Biochemist: A phenylalanine sits in a loop of this site, with aspartates in the loops nearby. It belongs to our target, an invasion associated locus B family protein from Alphaproteobacteria.

The target sequence is MMRSVFVAAGVAAAALTLSQPASGQDQPPDKWVMYCSSDGGRDCGAQATIDGNSLLGQFLVMRYSAAYKKISVVGDGQGVRASIQVDSNPFISTSICGQGICQFDEGKSAELLQQLRTGSQIQVQLELQGTMAGPFTQSLRGFDRELQRAIQAQRGG

The starting 64-residue minibinder is MTDEEILEMFLEYARRLLEKHGIRVAVLPSMGNLADISVVLKSKEGKVEVNAEQFLEIVKKLLN

Predicted starting complex, target first:
Amino acid sequence: MMRSVFVAAGVAAAALTLSQPASGQDQPPDKWVMYCSSDGGRDCGAQATIDGNSLLGQFLVMRYSAAYKKISVVGDGQGVRASIQVDSNPFISTSICGQGICQFDEGKSAELLQQLRTGSQIQVQLELQGTMAGPFTQSLRGFDRELQRAIQAQRGG
Amino acid sequence: MTDEEILEMFLEYARRLLEKHGIRVAVLPSMGNLADISVVLKSKEGKVEVNAEQFLEIVKKLLN
């Protein structure tokens, strides 16, 4: 039963209007941030929300889980296939997207991680039912730093 | 109907509702715990990540 999810309906629109810092300053902040799951931090990693700088265009979220050592990509809709290119290396694509979440298998995630930690930028795209998010170009600045933060947080959880 | 099936139907309904209000929705991967569901919302005003409680509040407000 999902009672707690439905009870808190009245306040969330205010959160959308209040939480964004002003953009358009000198240099945009790094897109990579650490995340941790609410279960005491048993799943921490690095993620970025990536788009083409269009106000109403598509976007995606790319996430690496340090706990599961897997890369996932999600977007607005049901994912069909995700593809990532780090710098000039070949694109690597998902095989199967379960429940609309495109997760790279263990081997592909390990190969991508090696490239991500030493790379400069990625191109990432997500095929969705009925549309496409990307390909988007995204700097890897901050990825390794946020991943290291996540690894430290993971070990403390 | 299982709790997971109900959640999936709600999330798709909510995604379509928010789309009509100019808001795109990406549901982040979870560890199978419904309380751990997080969502990234994108609108012309920016991007924000919200937890399940906050997401439900947004949906409920748009229905009223």

Structural biologist: All structures and outcomes here come from computer prediction, with nothing measured. The binder starts with its first strand along target Phe59, Val61 and Gly75, its Arg24 paired with target Asp76, and its Lys42 and Lys47 with target Asp51.

Biochemist: What happens when the binder takes Leu7 to Phe, Leu28 to Thr and Val39 to Ala?

Structural biologist: This mutant is predicted to bind more tightly and becomes the running best. In the first strand, Thr28 rests against target Arg63, whereas leucine met target Val61. Positions 7 and 39 have no lasting contact before or after. The binder shifts and its Met31 reaches target Asp43 and Gln103, but no single mutation can take the credit.

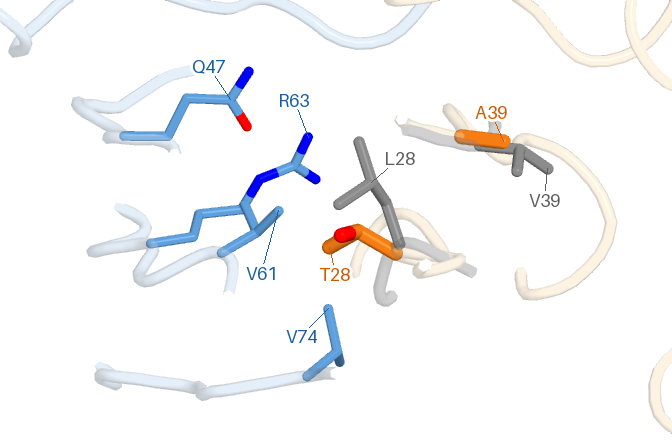
Leu28 to Thr and Val39 to Ala near target Val61, Arg63 and Val74, with old side chains gray, new ones orange and target residues blue. Dashes in these pictures mark polar contacts in a single prediction; the text goes by what most predictions agree on, which may be fewer bonds.

Biochemist: Building on that, what about His21 to Phe, Pro29 to Tyr and Lys42 to Phe?

Structural biologist: They are predicted to weaken binding greatly, leaving no reliable placement. Pro29 lay against target Ile101, and His21 had no stable partner. Phenylalanine cannot replace the salt bridge from Lys42 to target Asp51 or its hydrogen bonds to the target backbone at Ser54 and Gly57, which may contribute.

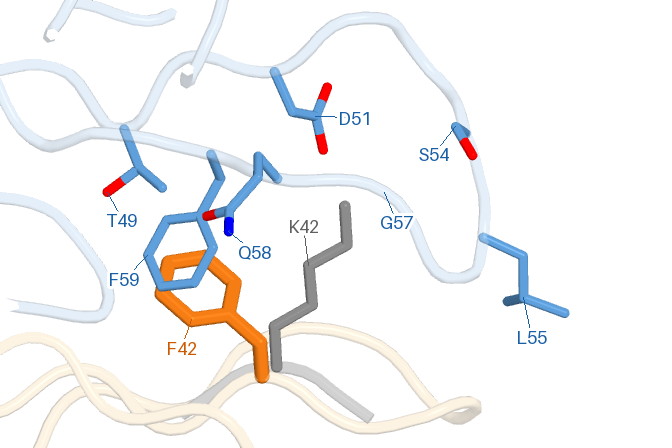
Lys42 to Phe, overlaid on the earlier pose, near target Asp51, Ser54, Gly57 and Phe59.

Biochemist: And Glu8 to Leu, Lys47 to Asn and Glu49 to Gly?

Structural biologist: The mutant underperforms badly in silico. Helix position 8 draws away from target Gln99. The third strand loses its salt bridge to target Asp51 and its hydrogen bond to target Gln47, and the binder moves. Glycine may also loosen that strand.

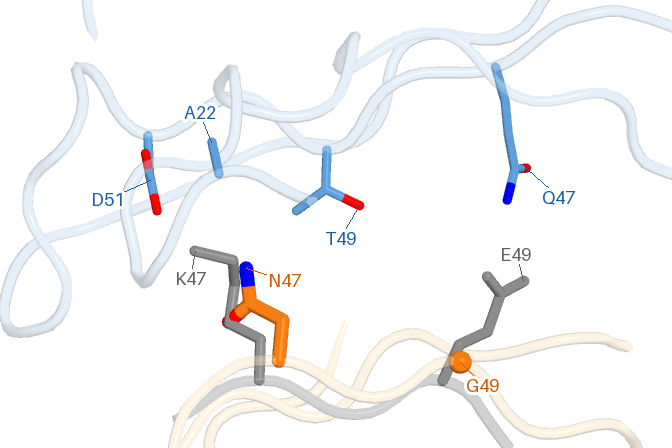
Lys47 to Asn and Glu49 to Gly near target Gln47, Thr49 and Asp51.

Biochemist: How do Glu45 to Asp, Glu49 to Pro and Asn64 to Ala fare?

Structural biologist: They are expected to reduce affinity sharply. Only Glu49 had a steady contact, its hydrogen bond to target Gln47, and that goes as the binder shifts. Proline lacks a backbone NH, so it could disrupt the strand too.

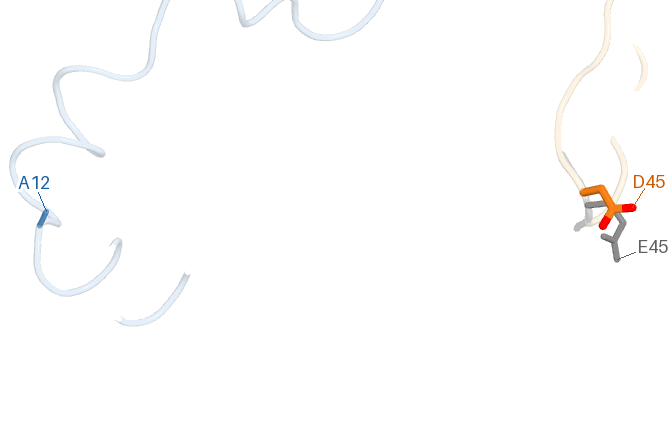
Glu45 to Asp near target Ala12.

Biochemist: What about Leu41 to Val alone?

Structural biologist: It is predicted to bind more weakly. Neither side chain at this second-strand position holds a target contact. Binder Lys44 slips off target Leu55, but the contacts offer little explanation.

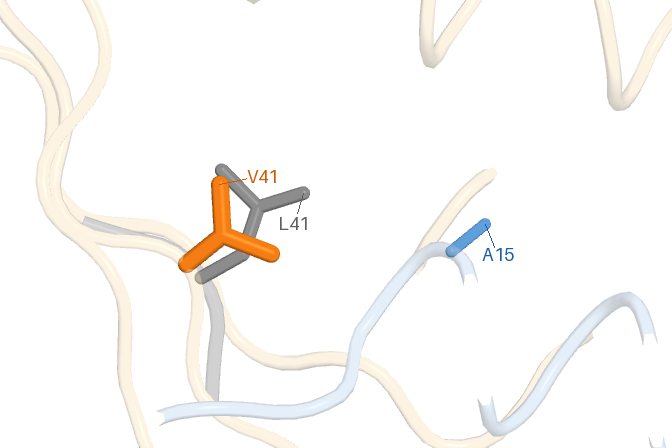
Leu41 to Val near target Ala15.

Biochemist: And Glu8 to Gln with Gly32 to Ala?

Structural biologist: The pair is expected to enhance affinity, and both mutations join the running best. Gln8 lies against target Gln99 as glutamate did. In the binder's loop, Ala32 settles onto target Tyr68, which glycine only grazed, and binder Ser30 gains a hydrogen bond to target Asp43. A methyl group plausibly suits the ring and steadies the loop, though Gln8 may contribute.

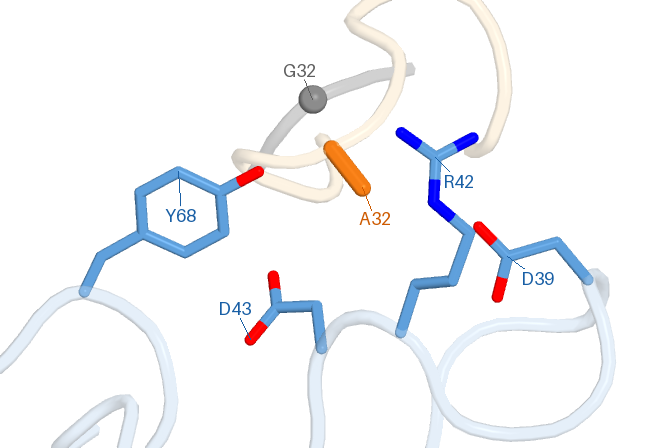
Gly32 to Ala near target Arg42, Asp43 and Tyr68.

Biochemist: What does Leu18 to Lys do?

Structural biologist: It is predicted to strengthen binding and is carried forward. Leucine at this helix position had no regular partner, while lysine forms a salt bridge with target Asp76. A second positive charge at that aspartate seems to outweigh the losses, which include a backbone hydrogen bond to it from binder Val25.

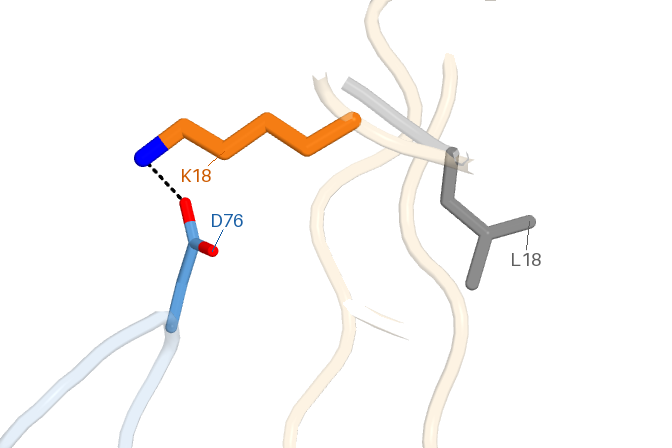
Leu18 to Lys beside target Asp76.

Biochemist: Then Ala26 to Val, Lys42 to Arg and Lys47 to Ala?

Structural biologist: Predicted binding is essentially unchanged, so the running best stands. Val26 keeps alanine's contacts with target Phe59, Val74 and Gly75, adding Val61 and Asp76. Arg42 retains the salt bridge to target Asp51 but drops the bonds to the target backbone, and Ala47 loses target Thr49 and Asp51. Gains and losses may cancel.

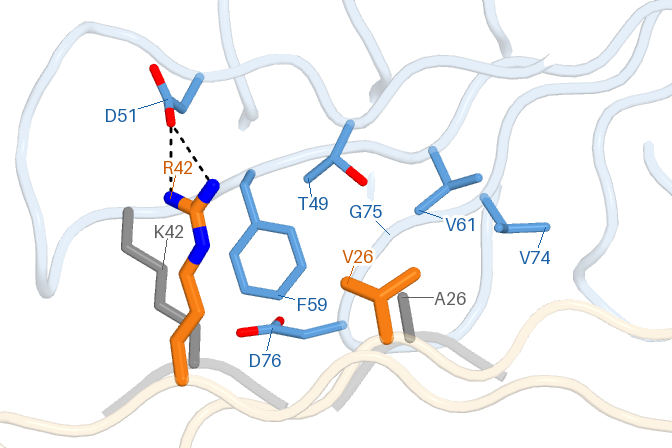
Lys42 to Arg and Ala26 to Val near target Asp51, Phe59, Val61 and Val74.

Biochemist: What of Arg24 to Ile, Val27 to Thr and Val40 to Tyr?

Structural biologist: Expected affinity falls steeply, and no dependable complex emerges. Isoleucine cannot reproduce the salt bridge from Arg24 to target Asp76 or its hydrogen bonds to the target backbone at Leu56 and Gly57. Tyrosine may crowd target Phe59 and Val61, where Val40 sat. Val27 only brushed target Val74.

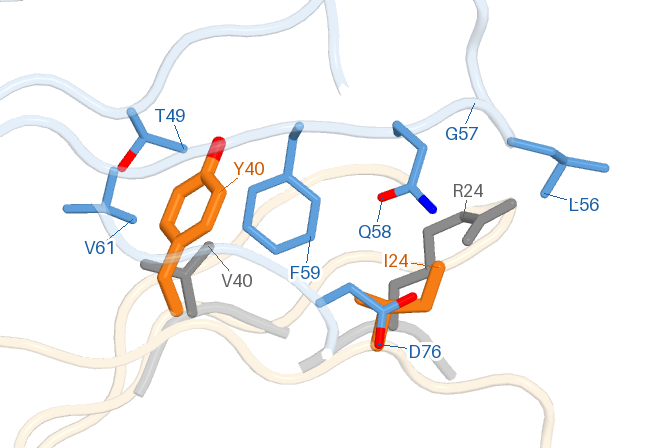
Arg24 to Ile and Val40 to Tyr, overlaid on the earlier pose, near target Phe59, Val61 and Asp76.

Biochemist: And Arg24 to Glu by itself?

Structural biologist: That is predicted to bind far more weakly, with no trustworthy pose. Arginine paired with target Asp76 and lay along target Gly57, Gln58 and Phe59. Glutamate is shorter and would bring acid against acid, so both reach and charge probably matter.

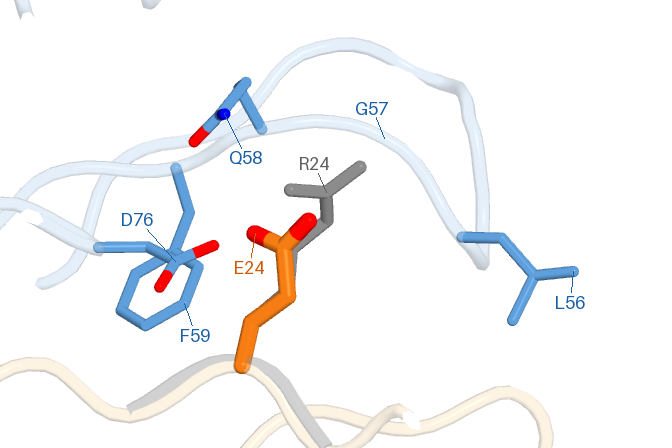
Arg24 to Glu, overlaid on the earlier pose, near target Gly57, Phe59 and Asp76.

Biochemist: How about Glu4 to Gln, Asp36 to Phe and Glu49 to Pro?

Structural biologist: In silico they underperform severely, and the binder's position becomes uncertain. The original residues made hydrogen bonds to target Gln99, Ser38 and Gln47, respectively. Glutamine could still make one, but the phenylalanine and proline side chains cannot.

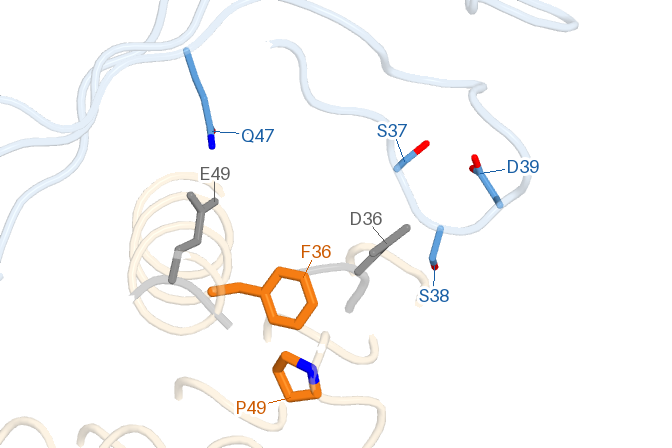
Asp36 to Phe and Glu49 to Pro, overlaid on the earlier pose, near target Ser37, Ser38 and Gln47.

Biochemist: And Pro29 to Glu with Lys44 to Tyr?

Structural biologist: Binding is predicted to weaken a great deal. Glu29 keeps proline's backbone hydrogen bond to target Arg63 and its contact with target Ile101, while Tyr44 loses a marginal touch on target Leu55 and Leu56. Yet the binder shifts, and its Lys18 and Arg24 shed contacts. Proline's rigidity may have helped position the strand.

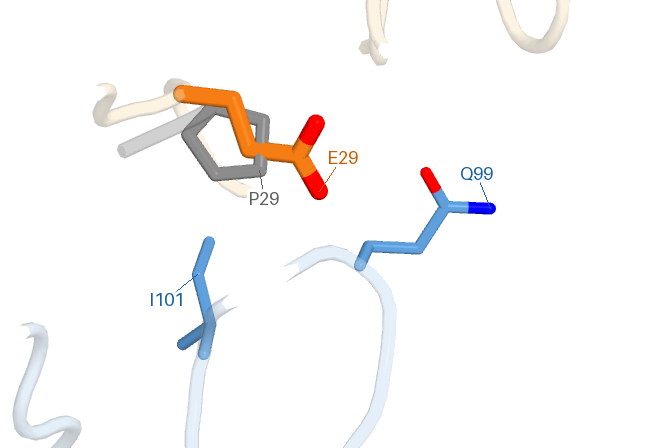
Pro29 to Glu near target Gln99 and Ile101.

Biochemist: What comes of Phe7 to Tyr, Ala32 to Arg and Glu49 to Lys?

Structural biologist: They are expected to reduce affinity. Tyr7 stays on target Ile101 and adds a hydrogen bond to the backbone of target Gln99. Arg32 gains a salt bridge with target Asp39 but sits close to the like charge of target Arg42, and Lys49 loses the bond to target Gln47. Those costs may exceed the gains.

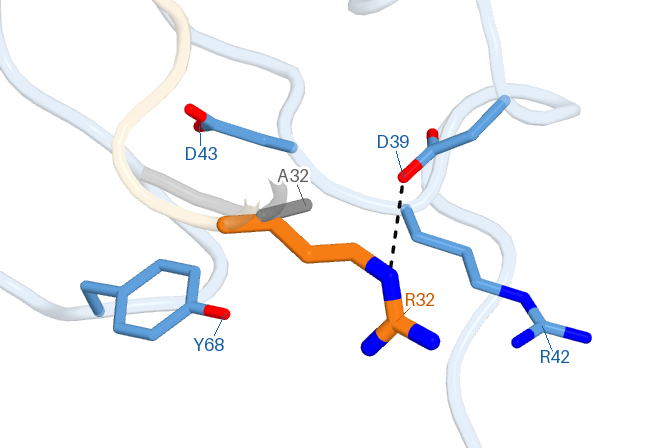
Ala32 to Arg near target Asp39, Arg42 and Tyr68.

Biochemist: Suppose we take Lys18 to Leu, Met31 to Phe and Ala32 to Glu?

Structural biologist: Much weaker binding is predicted. Leu18 gives up the salt bridge to target Asp76. Phe31 still contacts target Ser65, Tyr68, Lys70 and Gln103, but loses methionine's backbone bond to target Asp43. Glu32 leaves target Tyr68 and lies near the negative target Asp39. With opposite charges close by on the target, either charge at position 32 may meet repulsion.

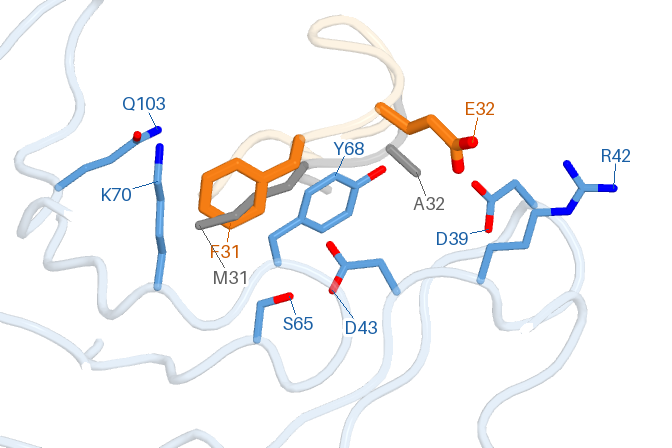
Met31 to Phe and Ala32 to Glu near target Asp39, Asp43, Tyr68 and Lys70.

Biochemist: And Leu11 to Phe with Ser43 to Tyr?

Structural biologist: This mutant underperforms in silico. Leu11 only skimmed target Gln99, whereas phenylalanine reaches target Gly77 and Gln78. Tyr43 loses serine's faint contact with target Leu55 and Leu56. Binder Arg24 and Lys42 each lose a hydrogen bond to the target backbone, suggesting that the added bulk disturbs their fit.

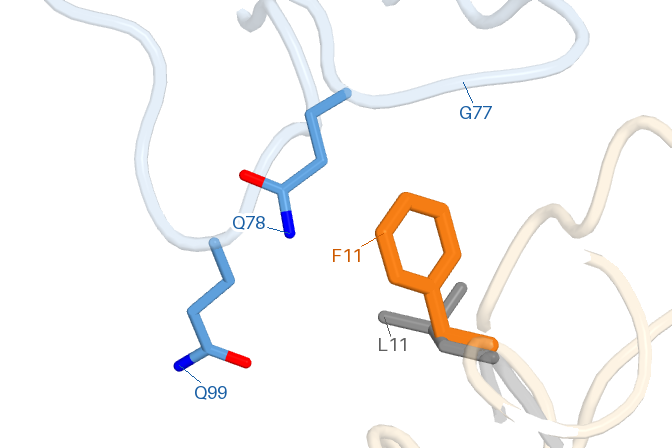
Leu11 to Phe near target Gly77, Gln78 and Gln99.

Biochemist: What about Arg24 to Glu, Lys47 to Pro and Glu49 to Gln?

Structural biologist: Together they are predicted to weaken binding. Glu24 still touches target Phe59 but faces the like charge of target Asp76. Pro47 keeps target Thr49 without the salt bridge to target Asp51, and Gln49 preserves the bond to target Gln47. The contacts don't explain why this is milder than Arg24 to Glu alone.

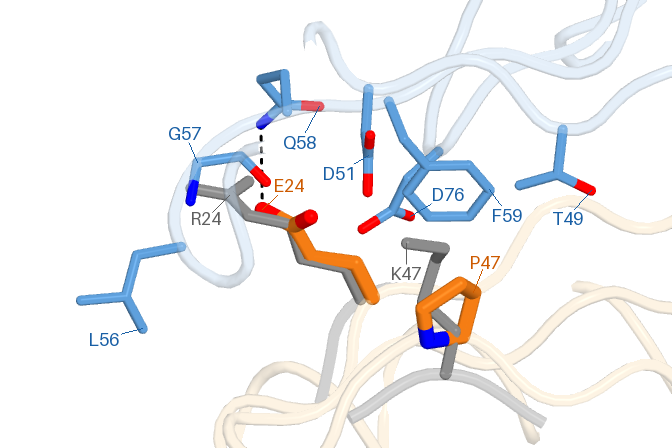
Arg24 to Glu and Lys47 to Pro near target Thr49, Asp51, Phe59 and Asp76.

Biochemist: How does Ala26 to Arg do?

Structural biologist: It is expected to reduce affinity greatly. Arginine touches more of the target than alanine and hydrogen-bonds to the backbone of target Phe59, but the binder shifts and its Arg24 loses several contacts. Valine was accommodated here alongside other mutations, so this largely nonpolar spot probably has room for only a compact side chain.

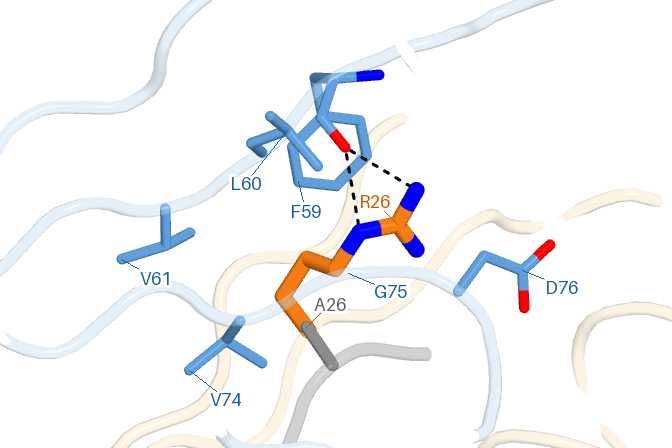
Ala26 to Arg near target Phe59, Val61, Val74 and Asp76.

Biochemist: And Phe7 to Val with Pro29 to Gly?

Structural biologist: The mutant is predicted to bind much more weakly. Both original rings rested on target Ile101, and their smaller replacements hardly reach it. The backbone bond from position 29 to target Arg63 also goes, and the binder moves. Lost packing and added flexibility are both plausible causes.

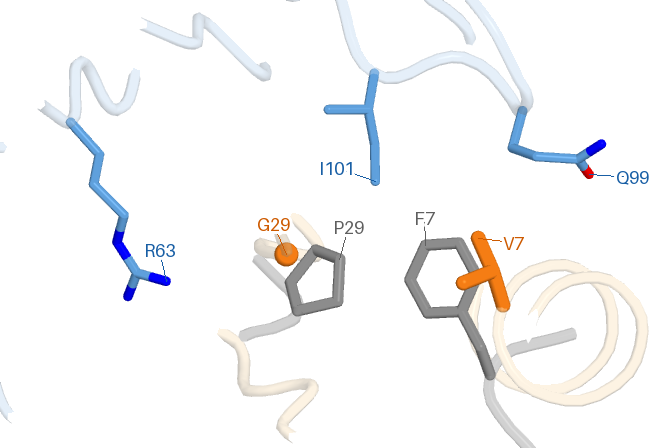
Pro29 to Gly and Phe7 to Val near target Arg63, Gln99 and Ile101.

Biochemist: What about Phe7 to Val, Gln8 to Glu and Lys42 to Arg?

Structural biologist: They underperform by a wide margin in silico. Val7 loses target Ile101, and Glu8 loses a light touch on target Gln99. Arg42 keeps target Asp51 and Phe59 but lacks lysine's bonds to the target backbone, while binder Lys47 loses its salt bridge. Arg42 also appeared in a neutral mutant, so it may not be the main cause.

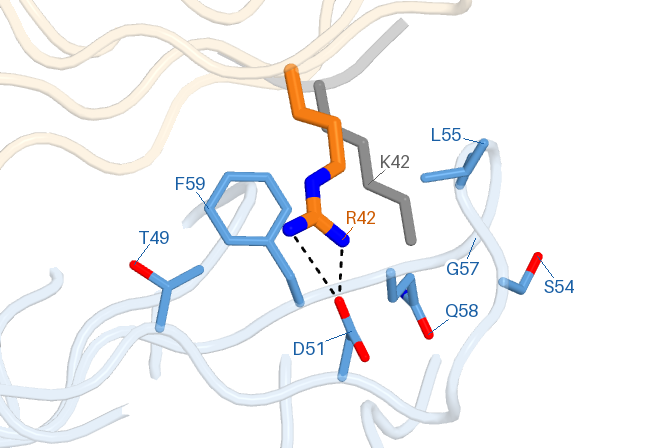
Lys42 to Arg near target Asp51, Ser54, Gly57 and Phe59.

Biochemist: Which design comes out best overall?

Structural biologist: The one carrying Leu7 to Phe, Glu8 to Gln, Leu18 to Lys, Leu28 to Thr, Gly32 to Ala and Val39 to Ala. It is predicted to bind far more tightly than the start, with a confidently modelled interface.

Its sequence is MTDEEIFQMFLEYARRLKEKHGIRVAVTPSMANLADISAVLKSKEGKVEVNAEQFLEIVKKLLN

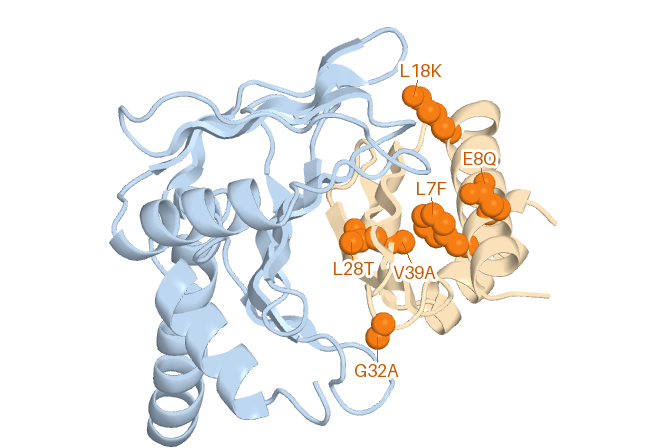
The final complex, with the target pale blue, the binder pale orange and side chains that differ from the start as orange spheres.

Biochemist: So what does this target want from a binder?

Structural biologist: The predictions favor positive side chains facing its aspartates: binder Lys18 and Arg24 at target Asp76, and binder Lys42, supported by Lys47, at target Asp51. They favor compact nonpolar residues at binder positions 26 and 40 over target Phe59 and Val61, and at 32 against target Tyr68. Less certainly, since these changed only in combinations, they favor the rings of binder Phe7 and Pro29 on target Ile101, and hydrogen-bonding side chains at binder positions 36 and 49. They argue against an acid at 24, a long charged residue at 26 and shortening Leu41, and probably against a charge at 32 or proline or glycine at 49.